# A nanobody on the helical face of a bacterial kinase

The surface we are looking at belongs to a bacterial kinase. It is built mainly from two helical stretches and the loops beside them, and it mixes exposed methionine and leucine with charged arginines and glutamates. The binder that covered it was a nanobody of 120 residues.

The target sequence: MELILFIGLQASGKSRFFRERFADTHVLVSKDLWPHARRKEARQRRLVTEALMAGRSVVVDNTHPDCEQRSPLITLGHELGARVTGFYFESRLEDCLARNARREGRARVPEVALYATVKRLARPRREEGFDSLYHVRWATEGGFIVEDWKEDTDDGR

The starting nanobody: EVQLVESGGGLVQPGGSLRLSCTTSTSITQFVYMGWYRQAPGKQRELVASISRRGRTNYADSMKGRFTISRDNARNTVFLEMNNLTTEDTAVYYCNAALLLPGGAIEFYWGQGTQVTVSS

Predicted complex (target, then binder):
């Protein structure tokens, strides 16, 4: 049983990665599914709790930019007997801005949201409590490249 | 103040059966989920079985067909019936309950644990 946190800017590929790798095996929890909810953090925690206690694996598909946003979910996962896995999506601001500009409807976010998120975005560390960490980036020919996490550098390797 | 008290652990031979009980100090119907977890020495805590407020049950794959979770609301008690036990079922078994608070916060309560030992 697994709790997966996606980490990265909007338009970094998180939702597509979920659809390609986890949609058949994991429950999706995302604040983006509840644009009008009044207590999104509480709803997120409730849905993650209900899924894990029902023995289901979960993906939480949000930006999770810093330890403040990640820590409560990591703790919840371990308390309920889940392995906690992080996927850090390569989050080059210019690339994400370009991809976001090509989005339509509610998938497109205001650019101010990307700028605000990038200011907070910190690389995850195993000491936060992740049992596994991975780096995800777009492949040149389409699709995703997934690599083991390298902690002590900002060069993305 | 919510308290969970387990009982029914002990020593049993392989192929044997045990029934664990978890009694709460408050109404069991306030919890959105209750469950049984276990932890063997040197291993991570794992979900054994759970039951929702509405009575929906779930079991870890290795326990299906051998273990049964049930609840008695009048006695504020959750049960785990364990049949056809093997030495691999040796662990401390913990009762757990999830309370949904006003405002949407979740509060967890854990019992002290009861030892189950399967040995010939």
């Amino acid at each position: 049983m697994e709790l997966i946190l996606f980490i990265g800017l909007q338009a970094s590929g998180k939702s597509r990665f979920f659809r390609e790798r986890f949609a058949d095996t994991h429950v999706l929890v995302s604040k983006d599914l509840w644009p009008h909810a009044r207590r999104k953090e509480a709803r997120q925690r409730r849905l993650v709790t209900e899924a894990l206690m029902a023995g289901r694996s979960v993906v939480v598909d949000n930006t999770h930019p810093d330890c403040e946003q990640r820590s409560p979910l990591i703790t919840l996962g371990h308390e309920l007997g889940a392995r906690v896995t992080g996927f850090y999506f390569e989050s080059r601001l210019e690339d994400c801005l370009a991809r976001n500009a090509r989005r339509e409807g509610r998938a497109r976010v205001p650019e101010v949201a990307l700028y605000a998120t990038v200011k907070r975005l910190a690389r995850p560390r195993r000491e936060e409590g992740f049992d596994s960490l991975y780096h995800v980036r777009w492949a040149t020919e389409g699709g995703f490249i997934v690599e083991d996490w390298k902690e002590d550098t900002d060069d993305g390797r | 103040e919510v308290q969970l008290v387990e009982s029914g652990g002990g020593l049993v031979q392989p192929g044997g059966s045990l029934r664990l009980s978890c009694t709460t100090s408050t109404s069991i119907t306030q919890f959105v989920y209750m469950g049984w977890y276990r932890q063997a020495p040197g291993k991570q805590r794992e979900l054994v079985a759970s039951i929702s407020r509405r009575g929906r049950t779930n079991y870890a794959d290795s326990m299906k067909g051998r273990f049964t979770i049930s609840r008695d609301n009048a006695r504020n008690t959750v049960f785990l019936e364990m049949n056809n036990l093997t030495t691999e079922d040796t662990a401390v078994y913990y009762c757990n309950a999830a309370l949904l608070l006003p405002g949407g916060a979740i509060e967890f309560y854990w019992g002290q644990g009861t030892q189950v030992t399967v040995s010939s």

Positions are numbered sequentially along each chain, with no antibody numbering scheme. Every structure and binding outcome here was computed by a predictive model, and none was measured.

At the outset, the binder's Y33 in CDR1 rested on the target's E50 and M53, while S50 and N58 in CDR2 hydrogen-bonded to the target backbone at M53 and A54. From CDR3, L100 lay against the target's R46, I106 against R46 and T49, and F108 against T49, L76 and L80. The framework took part too, with Y37 on the target's L80, W110 on E79 and Q44 bonded to the backbone of A82.

At each step, a script altered the best design so far, the incumbent, and the variant was compared with it.

## 1. Position 105

We began with A to E at position 105, and the predicted call was no difference. This CDR3 alanine only grazed the target's A42, and so did the glutamate. The new charge found no partner in this model, and the starting design remained the incumbent.

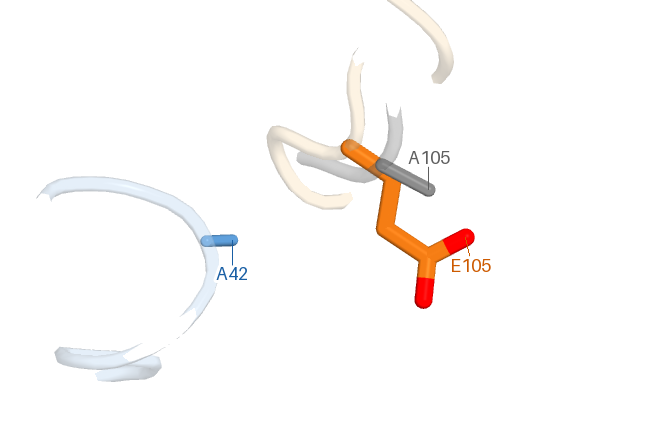
A to E at position 105 beside the target's A42, with the old side chain in gray, the new one in orange and the target in blue. Throughout, dashed lines are the polar contacts of just the one model drawn; the text goes by what most predictions agree on, which may be fewer bonds.

## 2. Positions 50 and 58

For S to K at position 50 with N to D at position 58, predicted binding was greatly weakened relative to the incumbent. Both CDR2 residues had hydrogen-bonded to the target backbone, and the variant had no reliable placement. Lysine may have been too long, or aspartate may have missed the hydrogen-bond donor that asparagine provides. We could not separate the two, and neither was kept.

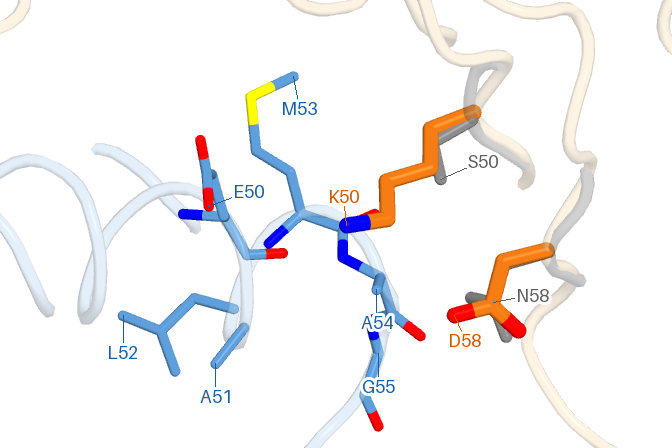
S to K at position 50 and N to D at position 58, overlaid on the earlier pose, with target residues E50 through G55.

## 3. Position 34

The mutant with M to I at position 34 had diminished binding in the prediction and was set aside. This CDR1 methionine had only brushed the target's M53, yet with isoleucine the model could not place the binder with confidence. So faint a contact did not explain the loss.

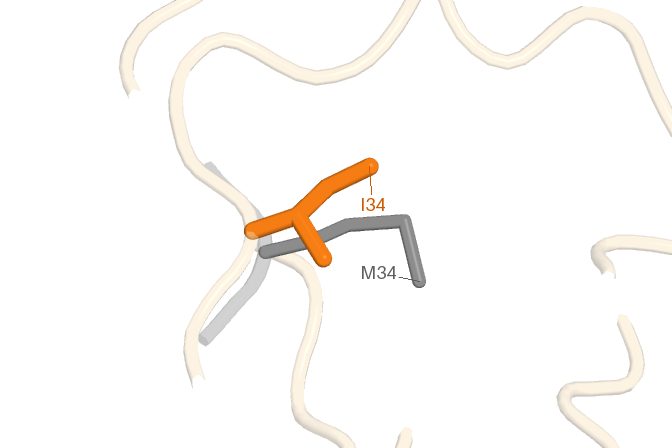
M to I at position 34, with no target residue near enough to be drawn.

## 4. Position 103

Now, when it came to G to D at position 103, predicted binding stayed about where it was. The CDR3 glycine had skimmed the target's R39 and A42, and the aspartate settled against R39. Acid beside arginine sounds attractive, but no salt bridge appeared, and the incumbent stood.

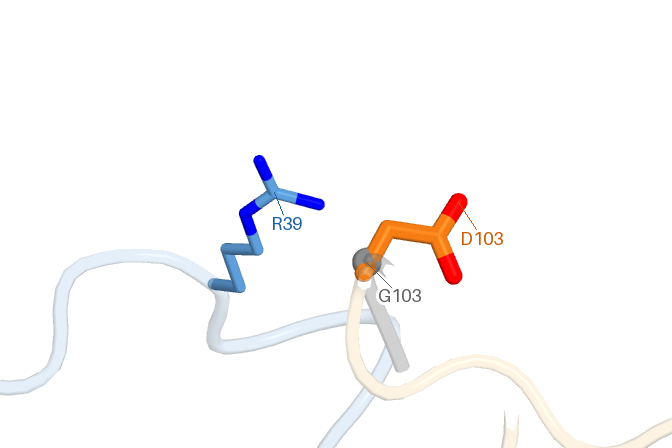
G to D at position 103 next to the target's R39.

## 5. Position 96

For N to F at position 96, the predicted call was far worse. The asparagine, at the base of CDR3, had made only glancing contact with the target's M53, and the variant lost any dependable pose. A light contact need not mean spare room, and the ring may have crowded the interface. Asparagine stayed.

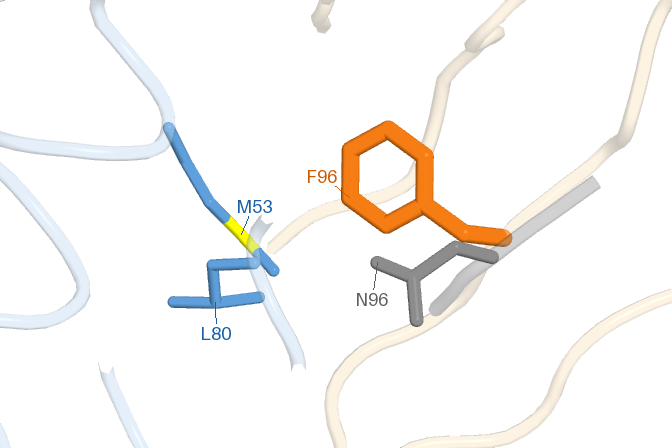
N to F at position 96 with the target's M53 and L80.

## 6. Position 108

The substitution was F to H at position 108, and the computed binding call was sharply weakened. The CDR3 phenylalanine had lain across the target's T49, L76 and L80, a largely nonpolar patch. With histidine, no trustworthy complex emerged. That patch probably offered little to satisfy the polar ring nitrogens, and the change was dropped.

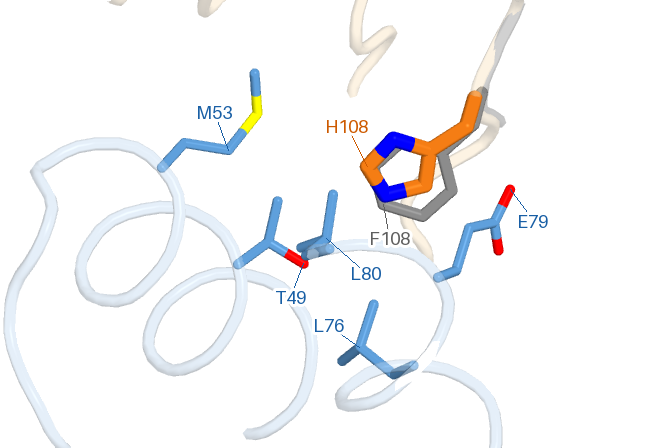
F to H at position 108, overlaid on the earlier pose, with the target's T49, M53, L76, E79 and L80.

## 7. Position 33

The mutant with Y to K at position 33 showed greatly diminished binding in the model. Tyrosine had covered the target's E50 and M53, whereas the lysine variant could not be docked convincingly. You might have expected lysine to pair with E50, but a charge pressed against M53 may have cost more than it earned. The incumbent was unchanged.

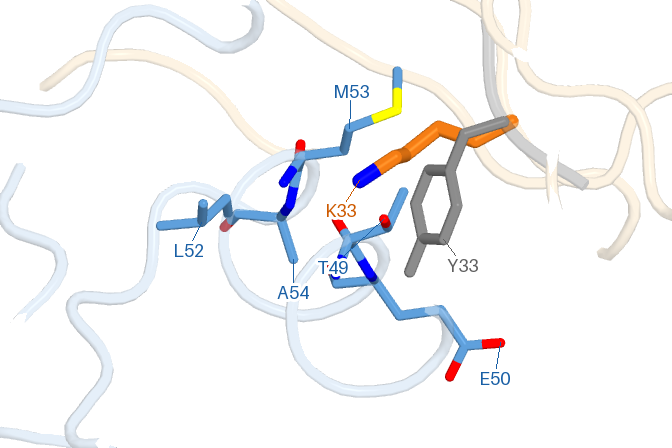
Y to K at position 33, overlaid on the earlier pose, with the target's T49, E50, L52, M53 and A54.

## 8. Positions 33 and 105

When it came to Y to M at position 33 together with A to E at position 105, predicted binding got better. The methionine gave up tyrosine's contact with the target's E50 but stayed against M53, a natural partner for a flexible, nonpolar side chain. The glutamate now formed a salt bridge with the target's R45, while the binder's N58 lost its bond to the backbone of A54.

The glutamate alone had made no difference in step 1, which suggested that methionine mattered, either by itself or in combination. Both were carried forward in the new incumbent.

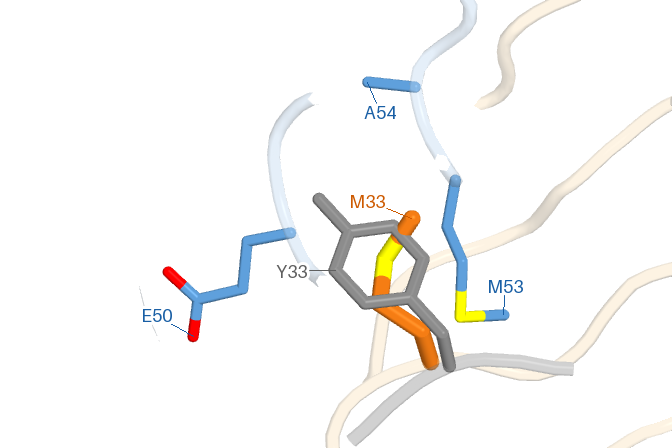
Y to M at position 33 with the target's E50, M53 and A54.

## 9. Position 106

For I to V at position 106, the predicted call was worse. Both CDR3 side chains leaned on the target's R46, and the binder's Y37 even gained a hydrogen bond to the backbone of L80. The contacts gave no clear reason, though the shorter valine may have covered less of the arginine's hydrocarbon stem. Isoleucine was retained.

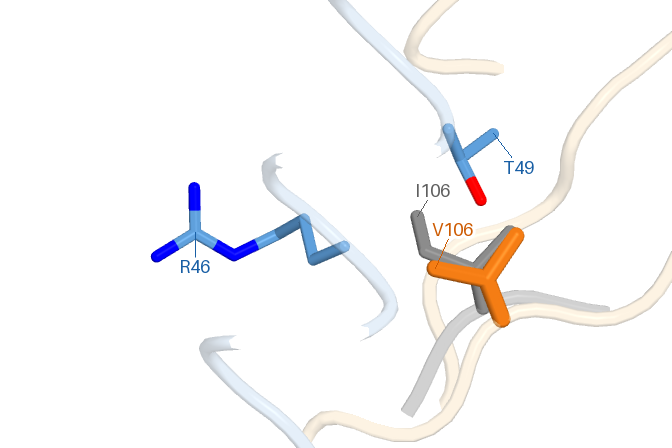
I to V at position 106 with the target's R46 and T49.

## 10. Position 103

With G to E at position 103, the computed binding call was essentially unchanged relative to the incumbent. By now the glycine was hydrogen-bonding to the target's R39 through its backbone, and glutamate did the same. That bond needed no side chain, which may be why adding one achieved so little. Glycine stayed.

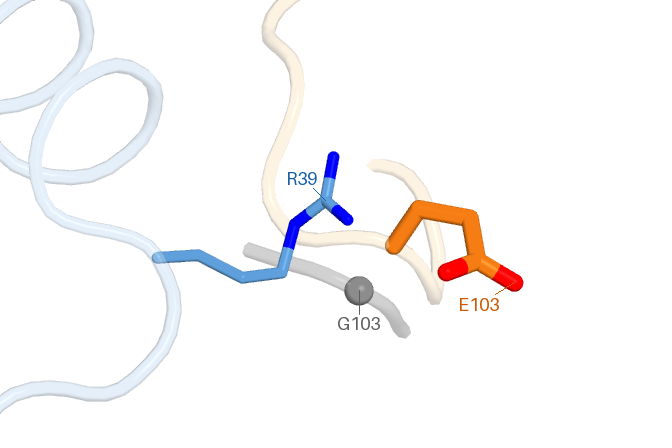
G to E at position 103 beside the target's R39.

## 11. Positions 50 and 98

In the mutant with S to F at position 50 and A to R at position 98, predicted binding was severely diminished. The serine had bonded to the backbone of the target's M53, and the CDR3 alanine had sat lightly against T49 and M53. The variant found no settled pose. Either bulky replacement could have crowded M53, and phenylalanine also removed the bonding hydroxyl. Both were discarded.

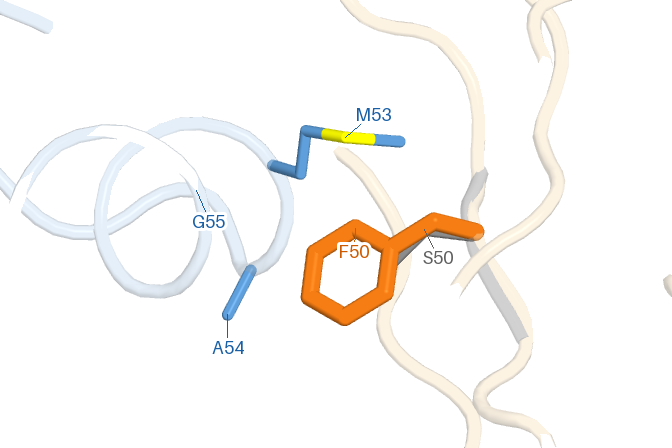
S to F at position 50, overlaid on the earlier pose, with the target's M53, A54 and G55.

## 12. Positions 35 and 100

When it came to G to S at position 35 with L to V at position 100, modelled binding got much worse. The CDR1 glycine had just reached the target's M53, and the CDR3 leucine had rested on R46. After the change, the binder's placement was uncertain. Serine may have intruded on a tight space, or valine fallen short of the arginine. The blame could not be assigned, and the incumbent held.

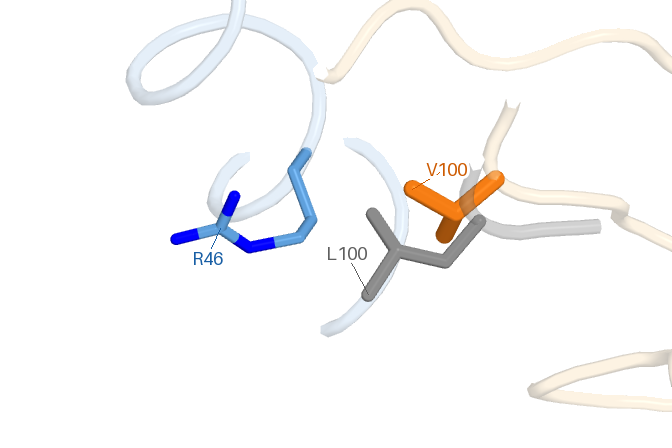
L to V at position 100 beside the target's R46.

## 13. Position 96

For N to K at position 96, the predicted call was far worse. The asparagine had been in slight contact with the target's M53 and L80, and lysine left the model without a credible complex. A ring and a long, charged chain had now both been costly here, suggesting limited room or a structural role for asparagine, which we kept.

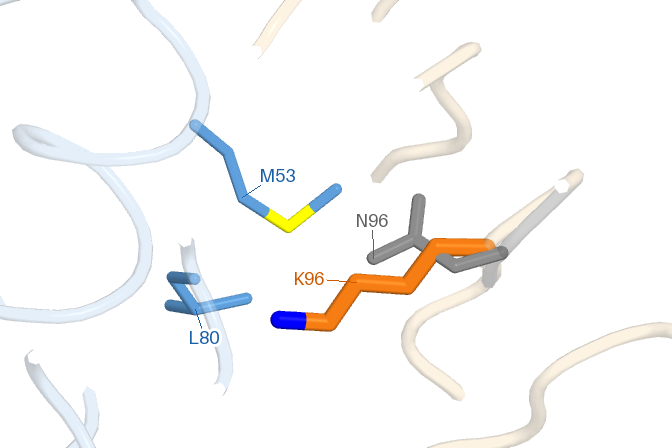
N to K at position 96, overlaid on the earlier pose, with the target's M53 and L80.

## 14. Position 102

The substitution was P to Y at position 102, and the predicted binding call was about the same. This CDR3 proline had only grazed the target's R39, and tyrosine made no lasting contact at all. The position seemed to lie at the fringe of the interface, and the change was not adopted.

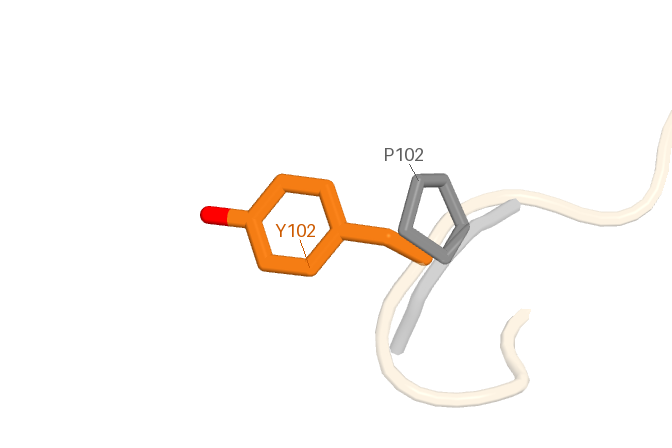
P to Y at position 102, with no target residue within drawing range.

## 15. Position 32

The mutant with V to I at position 32 had enhanced binding in the prediction. The CDR1 valine had made no consistent contact, but isoleucine just reached the target's R46 and E50. Meanwhile the binder's I106 regained its contact with T49. The extra carbon may have helped both loops settle against the helix, and this variant became the incumbent.

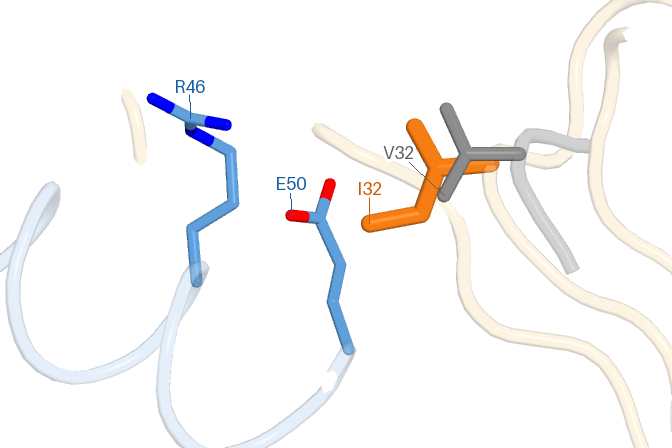
V to I at position 32 with the target's R46 and E50.

## 16. Position 108

Now, when it came to F to L at position 108, predicted binding got better. Phenylalanine had spread over the target's T49, L76, E79 and L80, while leucine pressed only on L80. Elsewhere, the binder's I32 closed onto E50 and its W110 onto L80, although its L47 left M53 and its E105 lost the salt bridge to the target's R45.

A smaller side chain may have let the neighbours seat more snugly, and unlike histidine, leucine kept the position nonpolar. It was carried forward.

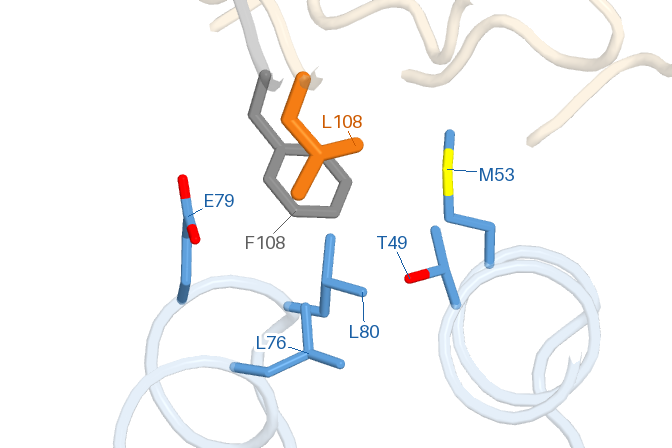
F to L at position 108 with the target's T49, M53, L76, E79 and L80.

## 17. Position 34

For M to I at position 34, on this newer background, the predicted call was no difference. Both residues brushed the target's M53, and the binder's W110 lost its contact with L80. The same substitution had hurt in step 3, so its effect apparently depended on the rest of the design. The incumbent stood.

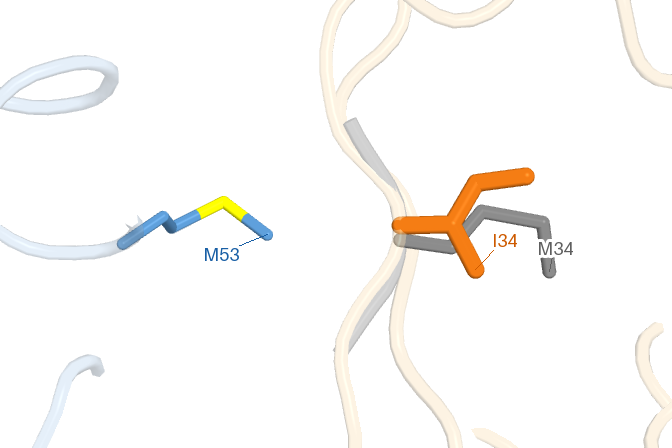
M to I at position 34 beside the target's M53.

## What this target wants from a binder

The best design came from step 16. It carried V to I at position 32, Y to M at position 33, A to E at position 105 and F to L at position 108. Its predicted binding was far better than that of the start, and its interface was modelled with confidence.

The final nanobody: EVQLVESGGGLVQPGGSLRLSCTTSTSITQFIMMGWYRQAPGKQRELVASISRRGRTNYADSMKGRFTISRDNARNTVFLEMNNLTTEDTAVYYCNAALLLPGGEIELYWGQGTQVTVSS

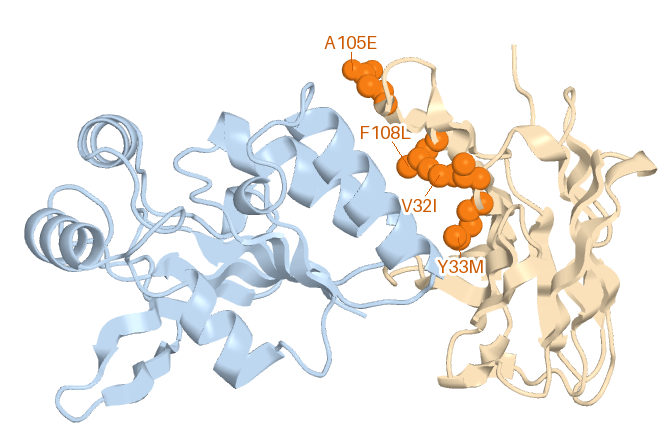
The whole final complex, with the target in pale blue, the binder in pale orange and the side chains that differ from the start as orange spheres.

The predictions favored nonpolar side chains of moderate size along the helices. The binder's M33 met the target's M53, I32 met E50, L100 and I106 lay on R46, and I106 also reached T49. The binder's L108, Y37 and W110 gathered around the target's L80. Hydrogen bonds completed the interface: the binder's S50, N58, Q44 and R45 reached the target backbone at M53, A54, A82 and E79 respectively, and W110 also bonded to E79.

The predictions argued against lysine at binder position 33, histidine at 108, a shorter side chain at 106 and larger ones at 96. Enlarging the small residues near the target's M53 also looked risky, though positions 35, 50 and 98 were only tested in pairs. Acids at position 103 gained nothing, and the best design did without the salt bridge from position 105. Above all, the predictions favored a close, uncharged fit around the target's M53 and L80.